# A minibinder for a bacterial NAD(P)-dependent oxidoreductase

One histidine stands out on this bacterial NAD(P)-dependent oxidoreductase: it sits on a helix where a leucine, a phenylalanine and a tyrosine from the 75-residue starting binder converge. All structures and binding outcomes here are computed from modelled interfaces, not measured.

Target: MKAHAPDARFIMSSTSHVYNKDNPHPGREDDPVDPQHAYPASKVAAERELRESGLNWSILRFPFVYGDGDRHLESLPDHVGAWHPAQRMSTIHHRDIAQAVTLALRGAFDRRVVNIADEAPSSIYELAGIVGSPMKSSAEPLANPWYLHVDTSLARSLGFRPSIRTVYQAFEEGLS

Starting binder: SLRALFDRLAENGEDVPAEDDEDETALILNSASDDGFPELERVRVRELDDGSLEVRLKFSDRPDDDWNTYTIPPQ

Predicted complex (target, then binder):
Amino acid sequence: MKAHAPDARFIMSSTSHVYNKDNPHPGREDDPVDPQHAYPASKVAAERELRESGLNWSILRFPFVYGDGDRHLESLPDHVGAWHPAQRMSTIHHRDIAQAVTLALRGAFDRRVVNIADEAPSSIYELAGIVGSPMKSSAEPLANPWYLHVDTSLARSLGFRPSIRTVYQAFEEGLS
Amino acid sequence: SLRALFDRLAENGEDVPAEDDEDETALILNSASDDGFPELERVRVRELDDGSLEVRLKFSDRPDDDWNTYTIPPQ
Repeated sequence: MKAHAPDARFIMSSTSHVYNKDNPHPGREDDPVDPQHAYPASKVAAERELRESGLNWSILRFPFVYGDGDRHLESLPDHVGAWHPAQRMSTIHHRDIAQAVTLALRGAFDRRVVNIADEAPSSIYELAGIVGSPMKSSAEPLANPWYLHVDTSLARSLGFRPSIRTVYQAFEEGLS
Repeated sequence: SLRALFDRLAENGEDVPAEDDEDETALILNSASDDGFPELERVRVRELDDGSLEVRLKFSDRPDDDWNTYTIPPQ
């Protein structure tokens, strides 16, 4: 690093898979974090280091990332076959990650942790159906409908407007 | 120190900026996933001659030379 550029911005790509599995609402940036797996745990540790550094930091928490031929949605049934089909999951399209990074570079998220997600979390059942691999429903209760769902009101208040607002839009426009 | 911070982040798998990256006004920190889902692994940004930003995204399940690229107009 150069000998200190005091107004340089340090933007971190983090995960939204950090909120408590029993959280009674969509995850908000000021909620306690309780990551259940090694990857989100390492991200939380890195977030703390950056937040305590004194740098001009911003932290973008992305949920499930998809788009533009990456086949992440199409491969989803191979990864979530044991998940409850009613479980919802927030999503974000590649193009809107690029927009969020641009906003962060221009100062919109200075010294903020921000969930970056589109407008409509989808159930695993819906996602499987849209990619052509329909799942069966389940009679078992869903433990927490808010797990993996994030609140996006902060990002919106800071100027983030996803251009791909739903997975359905991405499929309709051929951008999945 | 800044160097010590970046060394700790890199030891934990974060993709930290190069020490002498002179063309950046901001720096992007990323990491690879180990939870079985494809995750955003690297982000690179550069400013183009017309003031637009080129944002390149690398996902963990793609070859090292396979990036998605987006151009964001100047503000």

That histidine is the target's His94, met by binder Leu57, Phe59 and Tyr70. Each mutant is made from, and compared with, the best design so far, called the working design.

## Asn12Leu

Asn12Leu increases predicted affinity and is kept. In the binder's first helix, asparagine has no steady partner, whereas leucine packs against target Ala45 and Ala46. These small helical residues offer a nonpolar surface that probably suits leucine better than an amide.

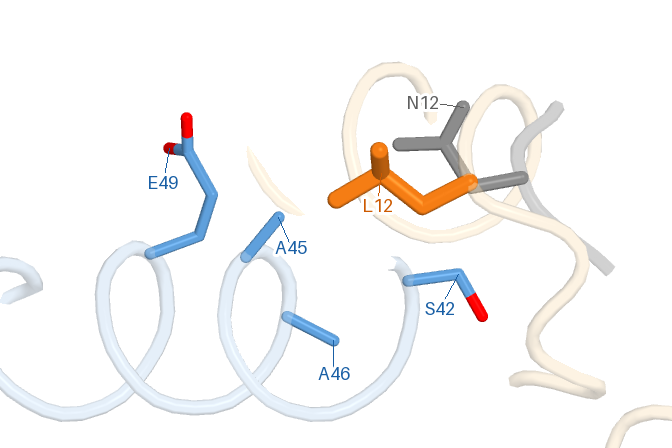
Asn12Leu near target Ala45 and Ala46, with the old side chain gray, the new one orange and target residues blue. Throughout, dashed lines are the polar contacts of just the one model drawn; only those that persist from model to model count as bonds in the text.

## Leu27Tyr and Asn68Lys

With Leu27Tyr and Asn68Lys, the modelled interface improves, and both carry forward. Tyr27, on the binder's first strand, retains the contacts with target Phe10 and Ile11 and adds hydrogen bonds to His4 and the Arg9 backbone. Binder residue 68 loses its hydrogen bond to target His94. The tyrosine is the likelier contributor, though it is not tested alone.

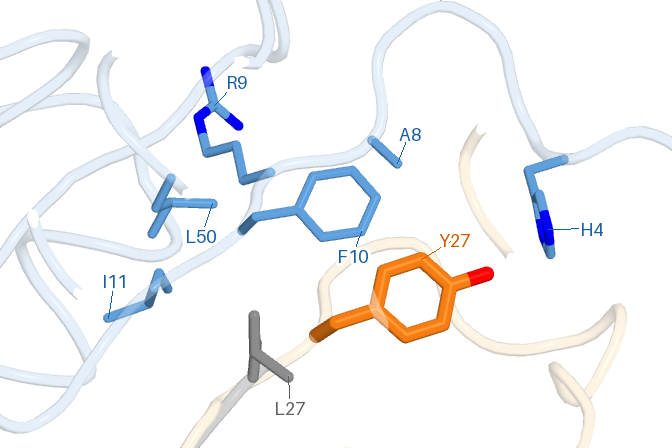
Leu27Tyr beside target His4, Arg9, Phe10 and Ile11.

## Leu9Phe, Asp20Ser, Glu22Gly and Tyr27Leu

The mutant combining Leu9Phe, Asp20Ser, Glu22Gly and Tyr27Leu is inferior by the score and is dropped. Phe9 reaches beyond target Ala46 to Glu49 and Leu50, but Gly22 gives up a salt bridge to target Lys2, and Leu27 cannot hydrogen-bond to His4. The lost polar contacts may outweigh the added packing.

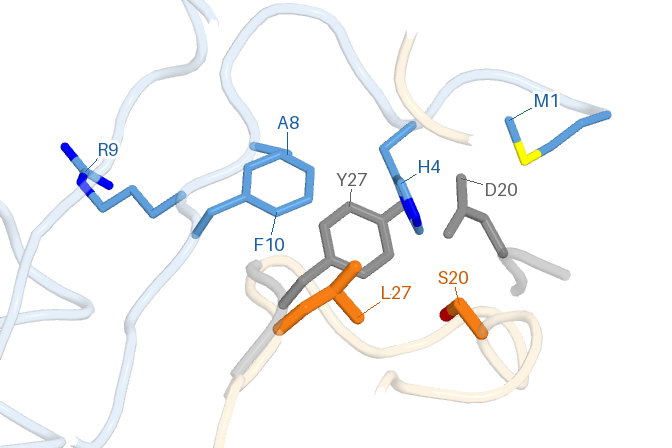
Tyr27Leu and Asp20Ser with target Met1, His4 and Phe10.

## Asp35Phe and Leu57Lys

Predicted affinity decreases sharply with Asp35Phe and Leu57Lys, which are discarded. The binder shifts: Lys57, on its third strand, loses leucine's packing on target His94 and Ile97, while loop residue Phe35 settles against target Ser13, Phe62 and Ile97. A charge is probably unwelcome on this largely nonpolar patch, although Phe35 could also drive the movement.

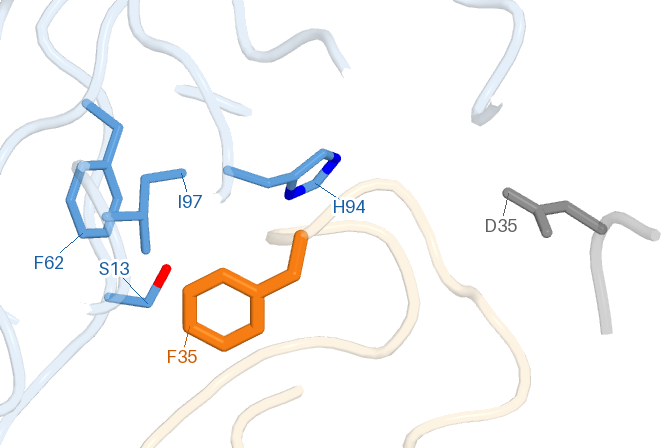
Asp35Phe by target Ser13, Phe62, His94 and Ile97, with the old binder laid onto the new pose.

## Ala18Lys, Glu22Gly, Asp35Leu and Leu57Glu

Together, Ala18Lys, Glu22Gly, Asp35Leu and Leu57Glu make the modelled interface deteriorate severely, and none is kept. The binder cannot be placed reliably, so new contacts are unknown. Charge at binder position 57 is again a suspect, but both mutants that put it there also replace Asp35.

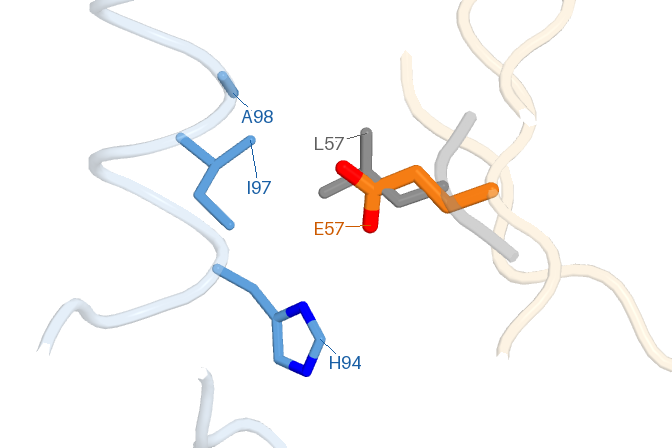
Leu57Glu with target His94, Ile97 and Ala98.

## Leu5Asp, Glu14Pro, Val43Leu and Tyr70Phe

Leu5Asp, Glu14Pro, Val43Leu and Tyr70Phe give a far inferior score and are rejected. No dependable binding arrangement emerges. Phe70 lacks the hydroxyl that bonds to target Asp68, Pro14 cannot form the salt bridge to target Lys43, and Asp5 puts an acid where leucine touched target Glu49. Any of these could contribute.

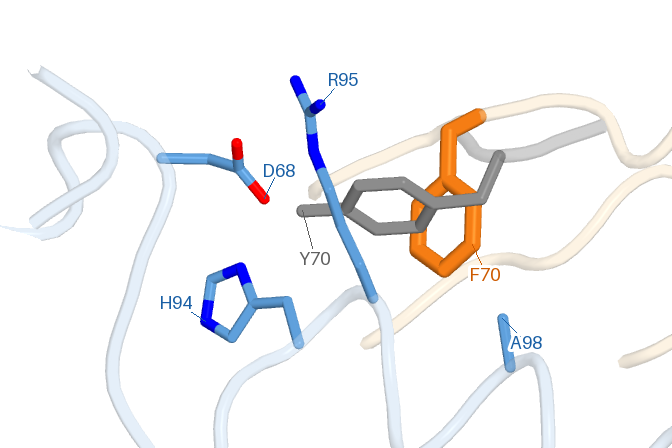
Tyr70Phe with target Asp68, His94, Arg95 and Ala98.

## Glu24Gln, Thr25Asp, Ala32Pro and Val43Thr

Glu24Gln, Thr25Asp, Ala32Pro and Val43Thr raise predicted affinity, and all join the working design. Gln24 now grazes target Ala8, while the other three keep their predecessors' contacts. Elsewhere, binder Glu14 gains packing on target Met12, and binder Ile28 on target Leu105. These small changes do not clearly explain the gain.

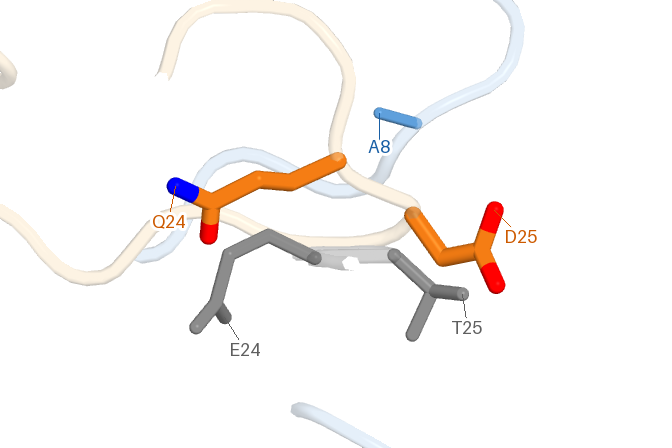
Thr25Asp and Glu24Gln near target Ala8.

## Leu5Tyr

Leu5Tyr lowers predicted affinity, so leucine stays. From the first helix, the ring adds target Leu50 and Leu55 to the existing Glu49 and Ser53 contacts. However, binder residues 14, 27 and 28 lose packing on target Met12, Ala8 and Leu105, respectively. The extra bulk may unsettle the neighbouring fit.

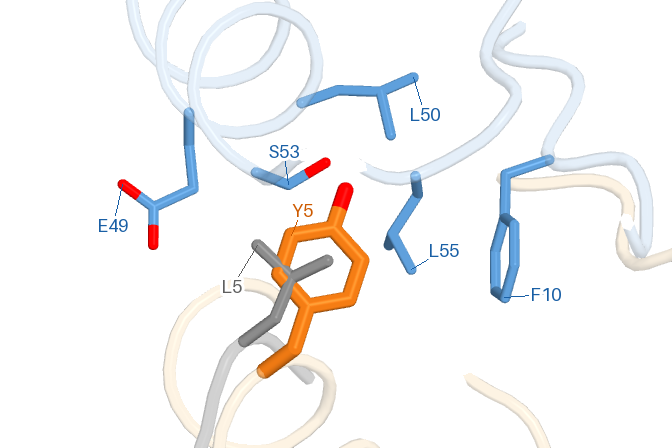
Leu5Tyr among target Glu49, Leu50, Ser53 and Leu55.

## Glu14Met, Asp15His, Pro63Gly and Lys68Asn

The mutant with Glu14Met, Asp15His, Pro63Gly and Lys68Asn is superior by the score and becomes the working design. Loop residue Met14 still packs on target Met12 and Ala46, nonpolar partners that plausibly suit it, but loses the Lys43 salt bridge. Binder His15 and Gly63 have no steady partners, and the restored Asn68 makes only light contact. No single edit can be credited.

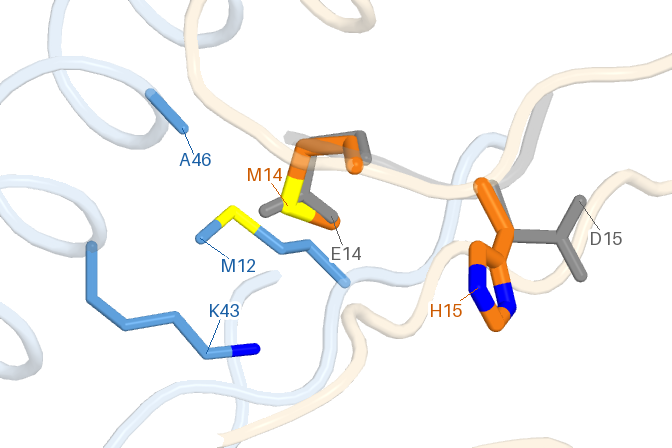
Glu14Met and Asp15His near target Met12, Lys43 and Ala46.

## Tyr27Trp

The modelled interface deteriorates with Tyr27Trp, and tyrosine is retained. Tryptophan preserves the backbone bonds to target Arg9 and Ile11 and the packing on Phe10, but loses the contact tyrosine by now makes with Ala8. Its larger ring may fit this strand edge less well.

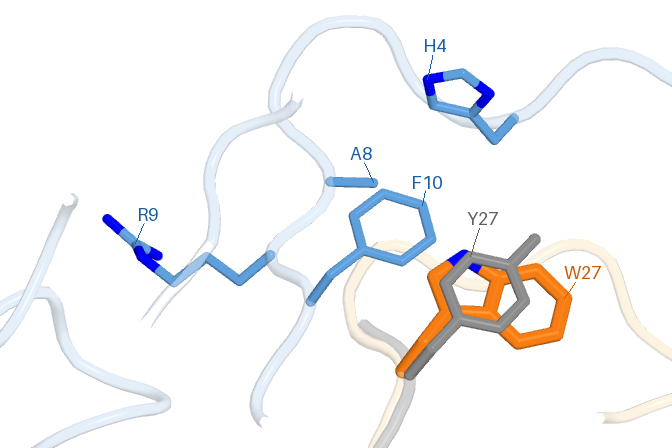
Tyr27Trp beside target Ala8, Arg9 and Phe10.

## Tyr27Leu and Arg62Glu

Tyr27Leu with Arg62Glu causes a large decrease in predicted affinity, and neither is adopted. Leu27 also misses target Ala8, and binder Asp25 loses its backbone bond to target Arg9. Glu62 replaces a positive charge with a negative one beside target Asp70, so repulsion may add to the cost.

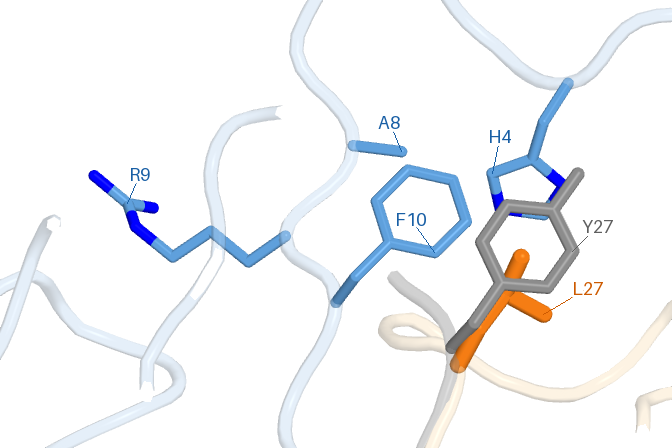
Tyr27Leu beside target Ala8, Arg9 and Phe10.

## Arg3Glu

Arg3Glu is inferior by the score and is set aside. Neither side chain at this first-helix position contacts the target steadily. Binder Ile28 and Ser33 lose packing on target Leu105 and Tyr39, while binder Leu29 gains target Leu50. The contacts give no direct explanation.

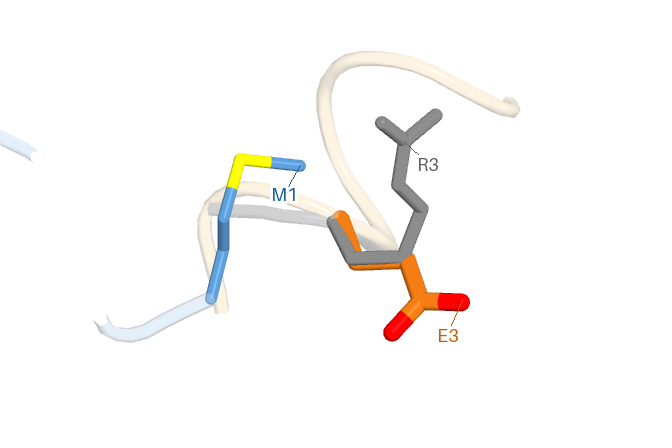
Arg3Glu with target Met1.

## Leu29Lys, Arg62Met, Asn68Ser and Gln75Thr

Under Leu29Lys, Arg62Met, Asn68Ser and Gln75Thr, the modelled interface deteriorates greatly, and the working design stands. Leu29 packs on target Met12 and bonds through its backbone to Ile11 and Ser13. Lysine loses all of this and merely brushes target Lys43. Binder Asp25 also lets go of target Arg9. Disrupted strand pairing is the likeliest cause, since the other edits alter little contact.

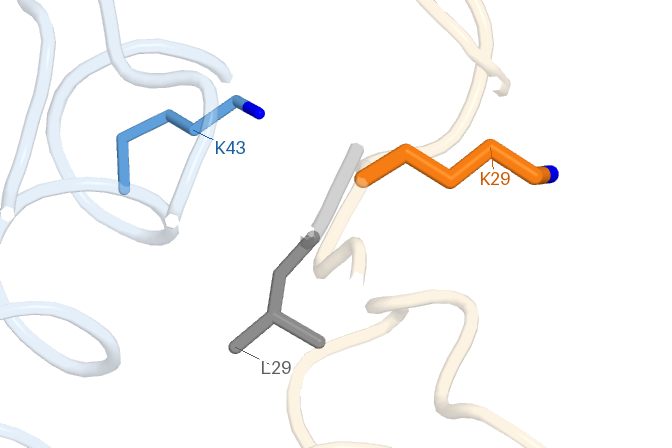
Leu29Lys near target Lys43, with the old binder laid onto the new pose.

## Asp25Glu and Leu29Val

Predicted affinity falls with Asp25Glu and Leu29Val, so both are dropped. Strand pairing survives, as does packing on target Met12, but Val29 loses one hydrogen bond to target Ser13, and binder Ile28 leaves target Leu105. The shorter, branched valine may seat the strand less well, though Glu25 could share responsibility.

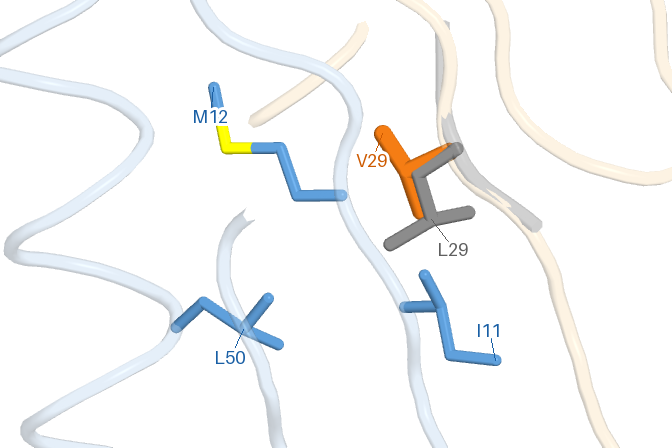
Leu29Val with target Ile11, Met12 and Leu50.

## Phe37Met and Pro73Val

Phe37Met and Pro73Val leave predicted affinity about the same and are not carried forward. Loop residue Met37 packs on target Phe64 and His79 as phenylalanine does, suggesting that a ring is not essential. Val73 loses a backbone hydrogen bond to target Arg106 with no evident net cost.

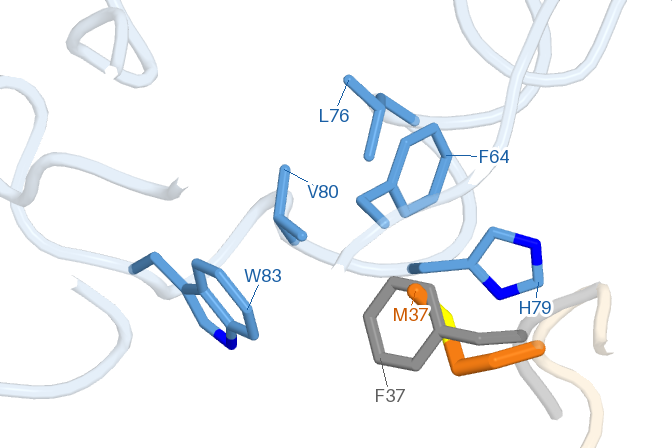
Phe37Met near target Phe64, Leu76 and His79.

## Leu2Met, Phe6Met, Glu19Leu and Glu39Asp

Leu2Met, Phe6Met, Glu19Leu and Glu39Asp yield an inferior score and are discarded. Both methionines keep contact with target Phe10, Met2 adds target Ala5 and Leu55, and Asp39 gains a hydrogen bond to target Tyr39. Binder Ile28 loses target Leu105. The flexible methionines may pack less firmly, but the contacts do not settle the cause.

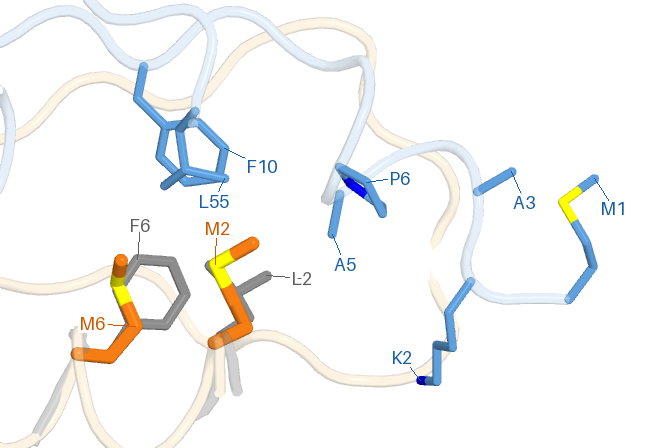
Leu2Met and Phe6Met around target Ala5, Phe10 and Leu55.

## Leu5Asn

With Leu5Asn the modelled interface is essentially as good as before, and the working design keeps leucine. Asparagine touches target Leu55 instead of Glu49, which binder Leu9 picks up. Position 5 apparently tolerates a modest, neutral polar side chain better than tyrosine's bulk.

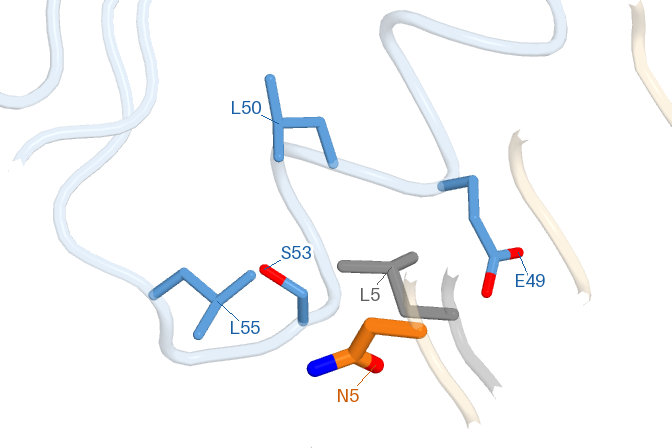
Leu5Asn among target Glu49, Ser53 and Leu55.

## The final design

The best design overall is the mutant that introduced Met14. It is far superior to the start by the score, and its interface is predicted with confidence. It carries Asn12Leu, Glu14Met, Asp15His, Glu24Gln, Thr25Asp, Leu27Tyr, Ala32Pro, Val43Thr and Pro63Gly.

Final binder: SLRALFDRLAELGMHVPAEDDEDQDAYILNSPSDDGFPELERTRVRELDDGSLEVRLKFSDRGDDDWNTYTIPPQ

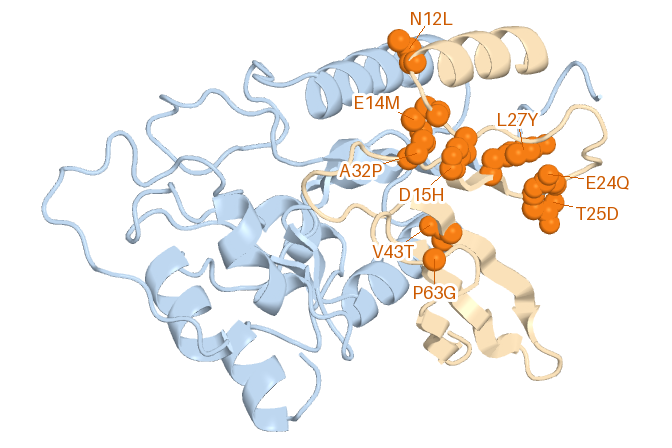
The final complex, with the target pale blue, the binder pale orange and side chains that differ from the start as orange spheres.

## What this target wants from a binder

The predictions favor a binder strand paired with the target's Arg9 to Ser13 stretch. Tyrosine at binder position 27 covers target Ala8 and Phe10, and leucine at 29 covers Met12. Target Ala45 and Ala46 favor nonpolar partners, most clearly binder Leu12, whose benefit is shown in isolation; Leu9 and Met14 pack alongside it.

Against the target helix running through His94, the favored designs all keep binder Leu57, Phe59, Tyr70 and Ile72, with Tyr70 hydrogen-bonded to target Asp68. Binder position 37 appears to accept either phenylalanine or methionine.

Single edits argue against tyrosine at binder position 5, tryptophan at 27 and glutamate at 3. Combined edits argue, less certainly, against charges at 29 and 57 and an acid at 62. Extra contacts alone do not ensure higher predicted affinity, especially when the existing fit suffers.